The surface this nanobody covers is a patch of an Immunity protein 40 domain-containing protein from Gammaproteobacteria. It takes in an acidic loop, the strands and helix beside it, and the end of the chain.

Target sequence: MTEADLISLFNDKGVFCGSEFIVNRAYCGDFLQASKSAGFAVIGIEGFYLLKDGSLKPNLDEIADFSDIEDVNNFGEYIEACFKAANRFVVNMNSNGESDGYCFTLTDLES

Starting nanobody: QVQLVESGGGLVQAGGSLRLSCGASGTIFRYLPMGWYRQASGKQRELVASITLLGRTKYADSVKGRFTISRDNAKNTVYLQMNSLKPEDTAVYYCKAFLITRSDATNYWGQGTQVTVSS

Predicted starting complex, target first:
Amino acid sequence: MTEADLISLFNDKGVFCGSEFIVNRAYCGDFLQASKSAGFAVIGIEGFYLLKDGSLKPNLDEIADFSDIEDVNNFGEYIEACFKAANRFVVNMNSNGESDGYCFTLTDLES
Amino acid sequence: QVQLVESGGGLVQAGGSLRLSCGASGTIFRYLPMGWYRQASGKQRELVASITLLGRTKYADSVKGRFTISRDNAKNTVYLQMNSLKPEDTAVYYCKAFLITRSDATNYWGQGTQVTVSS
Repeated sequence: MTEADLISLFNDKGVFCGSEFIVNRAYCGDFLQASKSAGFAVIGIEGFYLLKDGSLKPNLDEIADFSDIEDVNNFGEYIEACFKAANRFVVNMNSNGESDGYCFTLTDLES
Repeated sequence: QVQLVESGGGLVQAGGSLRLSCGASGTIFRYLPMGWYRQASGKQRELVASITLLGRTKYADSVKGRFTISRDNAKNTVYLQMNSLKPEDTAVYYCKAFLITRSDATNYWGQGTQVTVSS
């Protein structure tokens, strides 16, 4: 499954702005689970306001970078470690965040 | 096996600049935290700067404002721009990279490049 294939499962649960796909805040937990199941590590999350003219405005208070995790033995464990950190972030943002949606940065071993 | 190869070290006058490079041989992995460490004679190795794949940086207090770490993910290369060099920056500079594969995760170190800052 490619990243594009994964995003296509969420077509009606987010919006494109240029090349970036912004997942609606209500579906970010589902997106994380799907990303992990598809074999991706979630290494970054960025919050956005969706403005009325269709443009995106970054929310600089809601940005996370998980790509410095090193206490793992292989890529499978890296996926899981990234997922746990990302899930904690999303759960917190569901209660305390102000962004309309989130952009997820994914990685795998195919590059 | 992955090997890290440093270059760009040498002798420079105080106040001068050097640019260190570190390239990974035999791999195209780009999902690595990378960094520079240094070891002065008779001292412990210390972190100088690190950078994540997403570009988040950390610096030792002693080099903030003078050194800049950057990476070129397409070339699997990390750089250290060292400006306003001081004699206390004299050390062997080592590149470090954290490499993850399907079955393994390991830190790799380069052989080091000497930087000598004369007064």

Each chain is numbered sequentially, without an antibody scheme. All structures and outcomes here come from computation, not from measurement. Each step mutates the template, meaning the best nanobody so far, and residues belong to the nanobody unless marked as the target's.

Problem. In CDR3, Thr101 makes a backbone-to-backbone hydrogen bond with target Phe75, while Arg102 grazes target Asn74, Phe75 and Leu109. What does Thr101Gln + Arg102His do?

Solution. Predicted affinity falls sharply, and no reliable complex is modelled. The branched threonine may help hold the bonded backbone in shape, but the effects of the two mutations cannot be separated.

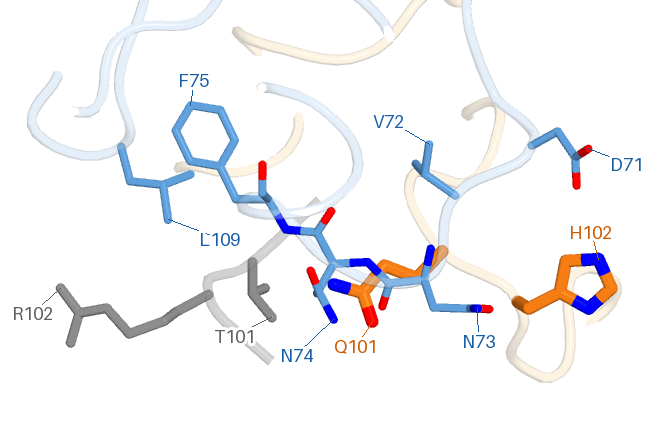
Thr101Gln + Arg102His overlaid on the template's pose near target Asn74, Phe75 and Leu109, with old side chains gray, new ones orange and target residues blue. Here and below, any dashes link polar atoms that lie close in one sampled model; only those that persist from model to model count as bonds in the text.

Problem. Arg30 in CDR1 only brushes the target's last residue, Ser111. How does Arg30Tyr fare?

Solution. It is a predicted loss, and the nanobody's placement becomes uncertain. A positive charge may suit the target's acidic chain end better than a neutral ring does.

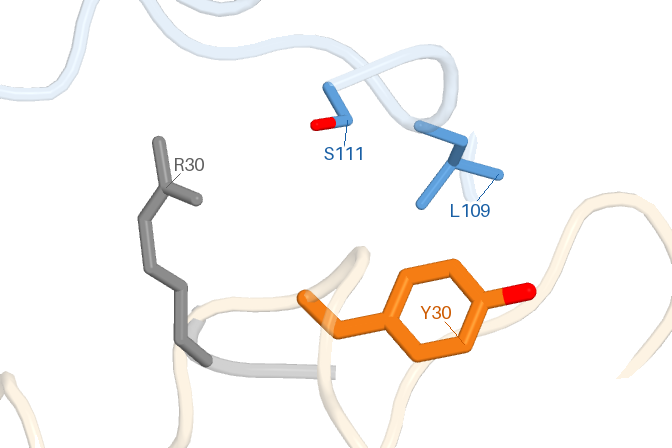
Arg30Tyr beside target Leu109 and Ser111.

Problem. Arg56 in CDR2 rests against target Asp65, and Arg102 lies at the rim near target Phe75. What follows from Arg56Ser + Arg102Tyr?

Solution. The calculation strongly disfavors the pair and finds no convincing binding mode. Removing positive charges near an acidic surface could matter, as could the added ring, so neither mutation can be singled out.

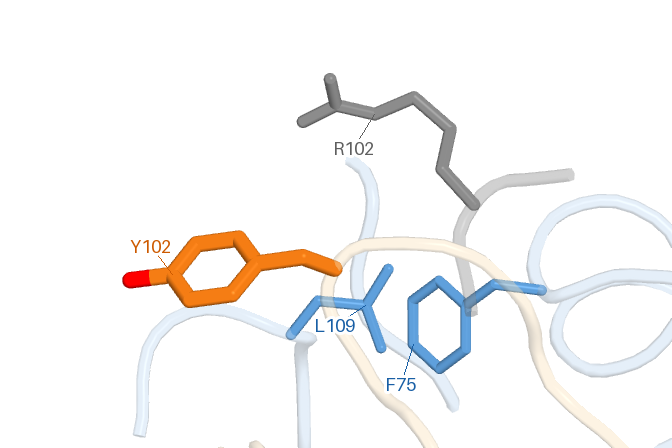
Arg102Tyr overlaid on the template's pose, near target Phe75 and Leu109.

Problem. Thr52 in CDR2 hydrogen-bonds to target Asp65 and lies against target Asp68. How is Thr52Lys received?

Solution. It brings a large predicted loss, with no dependable pose. Although its charge complements the aspartates, lysine is probably too long for a place where a short hydroxyl side chain already reaches its partner.

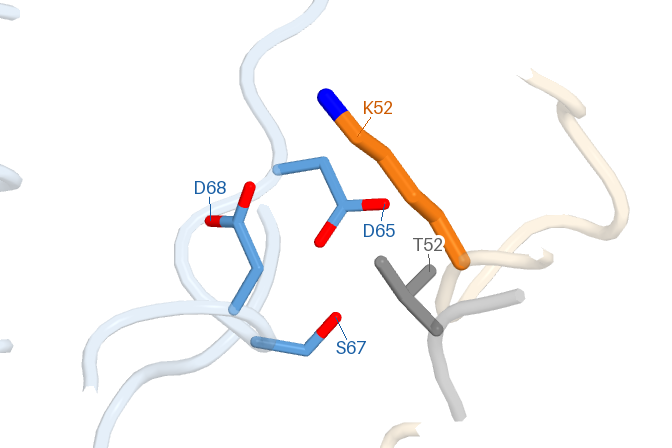
Thr52Lys among target Asp65, Ser67 and Asp68.

Problem. Lys96, at the base of CDR3, forms a salt bridge with target Glu70. What comes of Lys96Arg?

Solution. Predicted affinity rises, and Arg96 joins the template. The salt bridge persists. Arginine's longer reach and flat guanidinium group may meet the carboxylate with better geometry.

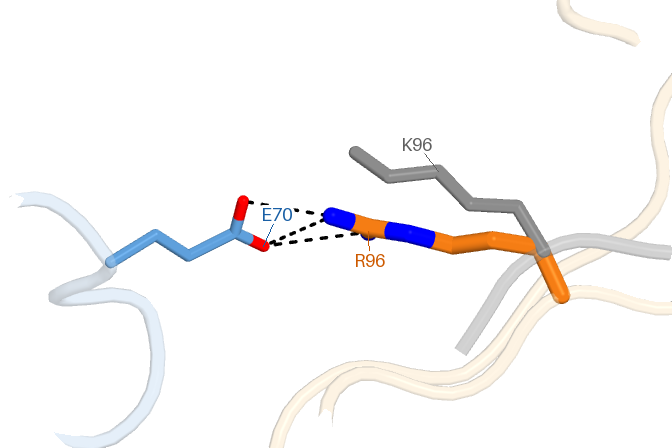
Lys96Arg facing target Glu70.

Problem. In this template, Thr52 hydrogen-bonds to target Asp65 and Ser67 and touches target Asp68. Arg56 leans on target Asp65 and forms a salt bridge with target Asp68. What does Thr52Ser + Arg56Ser yield?

Solution. The pair gives a predicted gain, and both serines are carried forward. Ser52 keeps the threonine's contacts and also nestles against target Ser67. Ser56 gives up the salt bridge but hydrogen-bonds to target Asp65 through backbone and side chain, while the Leu54 backbone gains a bond to target Ser67. Smaller residues plausibly let CDR2 settle closer, though the credit belongs to the pair.

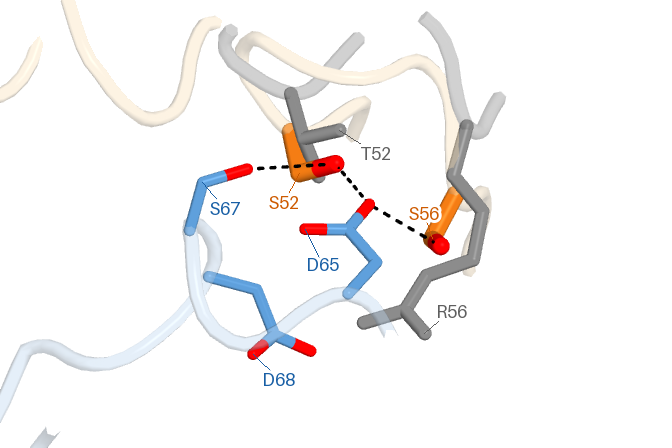
Thr52Ser + Arg56Ser with target Asp65, Ser67 and Asp68.

Problem. Pro33 in CDR1 sits against target Asp68 and Glu70. What is expected of Pro33Glu?

Solution. It is predicted to be highly deleterious, and the complex cannot be modelled with confidence. Repulsion between the new carboxylate and these acidic neighbors is the likely cause.

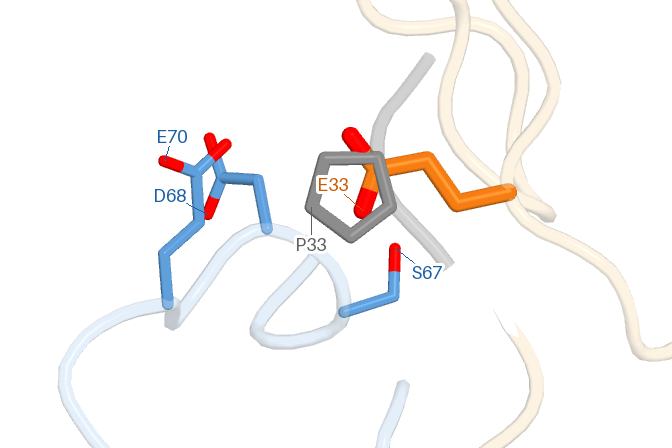
Pro33Glu near target Ser67, Asp68 and Glu70.

Problem. Leu54 in CDR2 covers target Ile43 and Asp65, its backbone bonded to target Ser67. Ala105 in CDR3 touches target Asn73 and pairs with its backbone. Where does Leu54Thr + Ala105Tyr lead?

Solution. Predicted affinity drops steeply, leaving no trustworthy pose. Threonine may cover the nonpolar patch poorly, tyrosine may crowd the backbone pairing, or both.

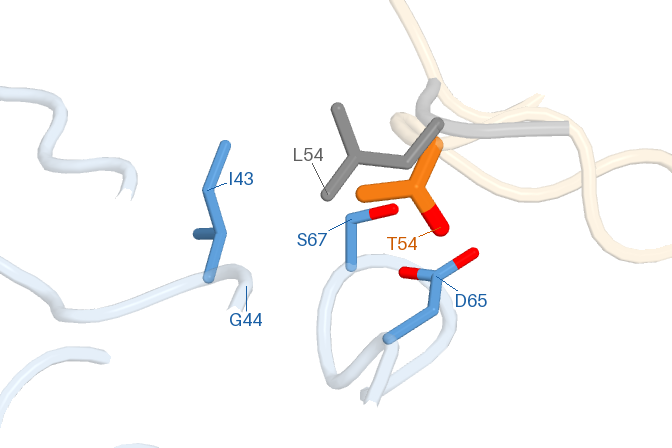
Leu54Thr overlaid on the template's pose, near target Ile43, Asp65 and Ser67.

Problem. The ring of Phe98 in CDR3 lies against target Glu70. What happens with Phe98Trp?

Solution. A large predicted loss results, and no clear arrangement emerges. The space beside the target loop may be too tight for the bigger indole ring.

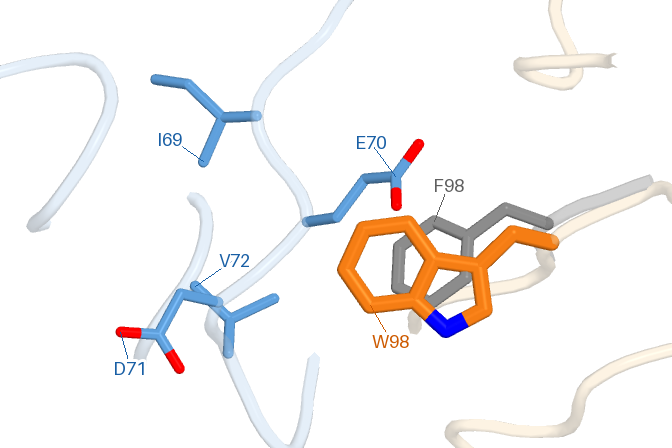
Phe98Trp overlaid on the template's pose, along target Ile69 to Val72.

Problem. Leu32 in CDR1 contacts Tyr78 on the target helix. How does Leu32Thr compare?

Solution. The calculation favors it, so Thr32 enters the template. Threonine has no consistent target contact in this model, and the contacts therefore leave the gain unexplained.

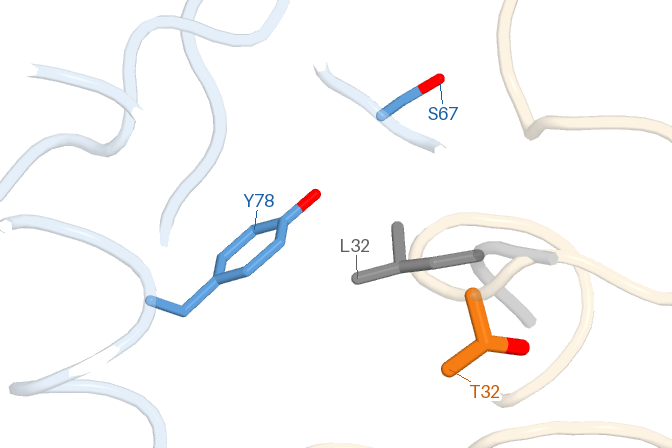
Leu32Thr with target Ser67 and Tyr78.

Problem. Pro33 still rests on target Asp68 and Glu70. What does Pro33Val bring?

Solution. It is predicted to be beneficial and is kept. Valine touches the same residues, while Thr32 now meets target Tyr78 and Arg102 forms a salt bridge with target Glu110. A compact, uncharged side chain without proline's backbone constraint may let the loops seat better.

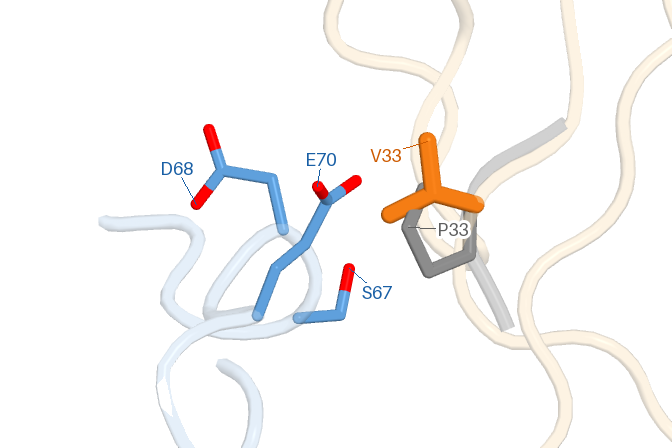
Pro33Val near target Ser67, Asp68 and Glu70.

Problem. Ala105 touches target Asn73, and their backbones share a hydrogen bond. What is the effect of Ala105Thr?

Solution. Predicted affinity falls a long way. Threonine keeps those contacts and adds target Val72, while Tyr31 reaches target Ser111 and Leu53 reaches target Ser67. However, Thr32 leaves target Tyr78 and Val33 leaves target Glu70. The extra bulk may tilt the nanobody, so that a local addition spoils the fit elsewhere.

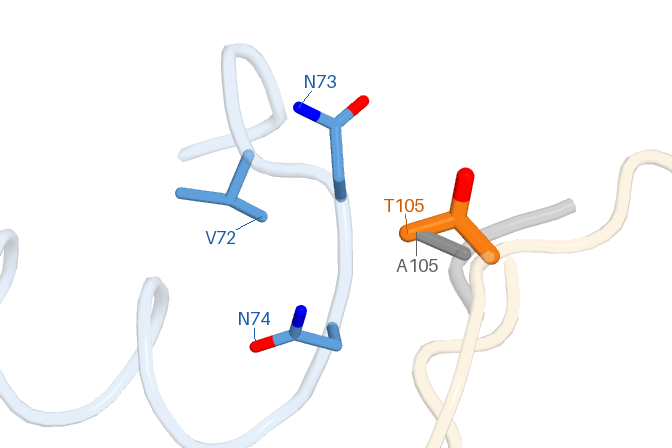
Ala105Thr beside target Val72, Asn73 and Asn74.

Problem. Thr101 bonds to target Phe75 from backbone to backbone. How does Thr101Lys turn out?

Solution. It is strongly disfavored by the calculation, with no credible pose. Both long replacements tried here accompany predicted losses, which suggests that the short, branched side chain supports the loop's shape even though the backbone makes the bond.

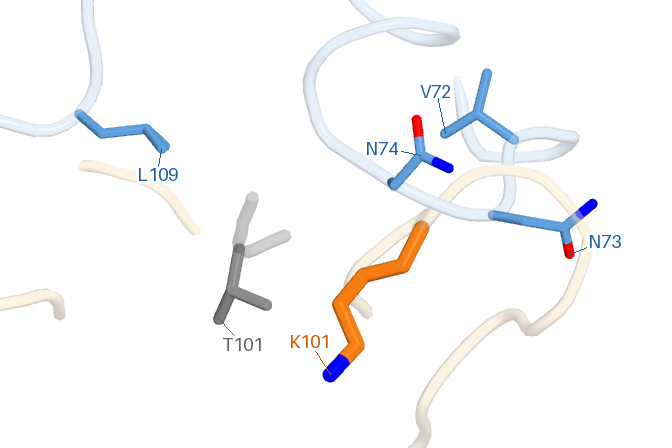
Thr101Lys overlaid on the template's pose, near target Asn73, Asn74 and Leu109.

Problem. Leu54 now spans target Ile43, Asp65 and Thr105, and Arg102 pairs with target Glu110. What does Leu54Asn + Arg102Gln do?

Solution. The predicted loss is large, and the binding mode is unresolved. A polar amide probably suits target Ile43 less well than leucine does, but the arginine's charge disappears in the same step, clouding the cause.

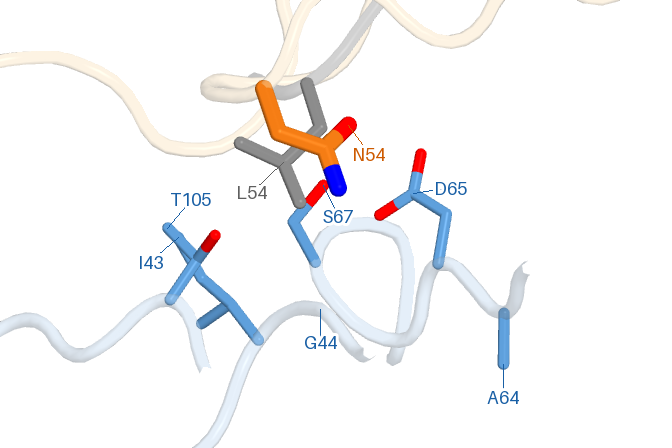
Leu54Asn among target Ile43, Asp65, Ser67 and Thr105.

Problem. Val33 lies against target Asp68 and Glu70. What about Val33Glu?

Solution. Predicted affinity plunges, and no reliable complex is found. Glutamate has now fared alike in place of proline and of valine, strengthening the case for charge repulsion.

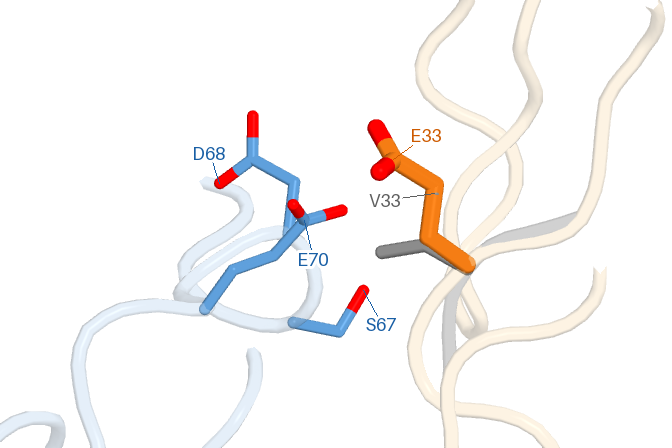
Val33Glu overlaid on the template's pose, near target Ser67, Asp68 and Glu70.

Problem. Gly55 in CDR2 makes only glancing contact with target Asp65. What follows from Gly55Met?

Solution. The mutation is predicted to be neutral, and the template keeps glycine. Methionine also just skims that aspartate, so its side chain presumably points toward solvent.

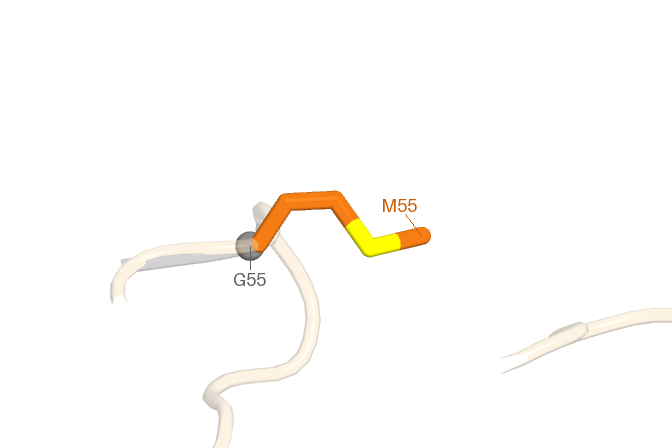
Gly55Met, with no target residue near enough to be drawn.

Problem. Arg102 holds its salt bridge with target Glu110. How does Arg102Val fare?

Solution. Predicted affinity is essentially unchanged, and arginine stays. Valine loses the bridge and merely brushes target Asn74 and Phe75. An ion pair at the rim may be worth little because water competes for both charges.

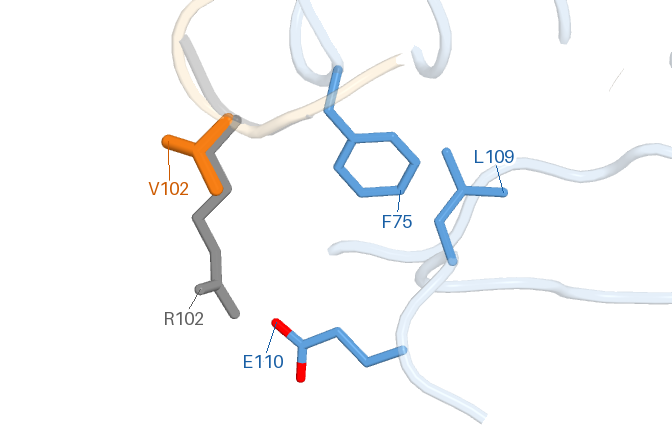
Arg102Val with target Phe75, Leu109 and Glu110.

Problem. Leu54 lies over target Ile43, Asp65 and Thr105, with a backbone bond to target Ser67. What comes of Leu54Lys?

Solution. It is predicted to be deleterious, although lysine retains these contacts and adds a salt bridge to target Glu46. Partly burying a charge beside target Ile43 may cost more than the bridge returns.

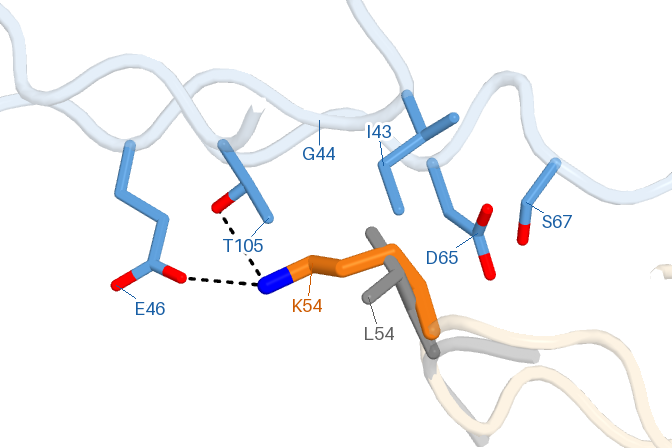
Leu54Lys among target Ile43, Glu46, Asp65 and Thr105.

Problem. Lys58 in CDR2 forms a salt bridge with target Asp68, and Phe98 rests on target Glu70. What does Lys58Asn + Phe98Tyr produce?

Solution. The calculation heavily disfavors it. Asn58 makes no lasting contact, whereas Tyr98 stays on target Glu70 and hydrogen-bonds to the backbone of target Val72. Thr32 loses target Tyr78, and Val33 loses target Glu70. Either the missing salt bridge or a shift caused by the added hydroxyl could be responsible.

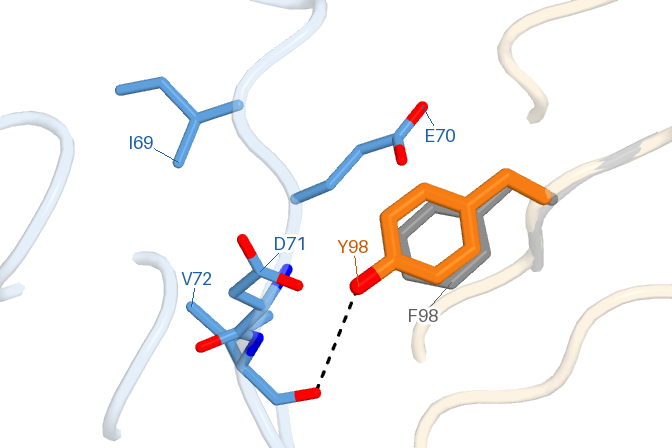
Phe98Tyr along target Ile69 to Val72.

The best design overall carries Leu32Thr + Pro33Val + Thr52Ser + Arg56Ser + Lys96Arg. It shows a large predicted gain over the start, and its interface is modelled with confidence.

Final nanobody: QVQLVESGGGLVQAGGSLRLSCGASGTIFRYTVMGWYRQASGKQRELVASISLLGSTKYADSVKGRFTISRDNAKNTVYLQMNSLKPEDTAVYYCRAFLITRSDATNYWGQGTQVTVSS

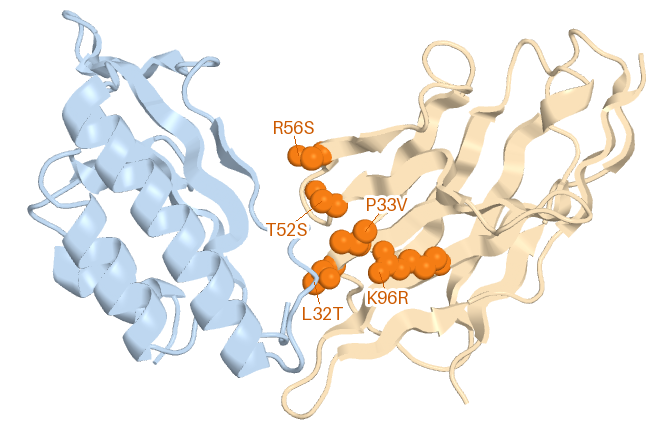
The whole final complex, with the target pale blue, the nanobody pale orange and the side chains that differ from the start as orange spheres.

What, then, does this target want from a binder? Along the acidic loop, the predictions favor well-placed positive charges, with Arg96 on target Glu70 and probably Lys58 on target Asp68. Close against this stretch they favor uncharged residues that fit: Val33, Phe98, and the small hydroxyl pair Ser52 and Ser56 around target Asp65. On the strands they prefer nonpolar Leu54 over target Ile43 and Thr105. Near the helix, they favor short residues at Thr101 and Ala105, whose backbones pair with target Phe75 and Asn73, and threonine over leucine at position 32. Ile100 also lies against the helix, though no step tests it. By the target's chain end, Arg30 is preferred to tyrosine.

Positions 55 and 102 each tolerate the one replacement tested alone. The predictions argue against glutamate at 33, lysine at 52, 54 or 101, and extra bulk at 98 or 105. On this surface, a new charge or contact seems to help only when the loops can still sit snugly.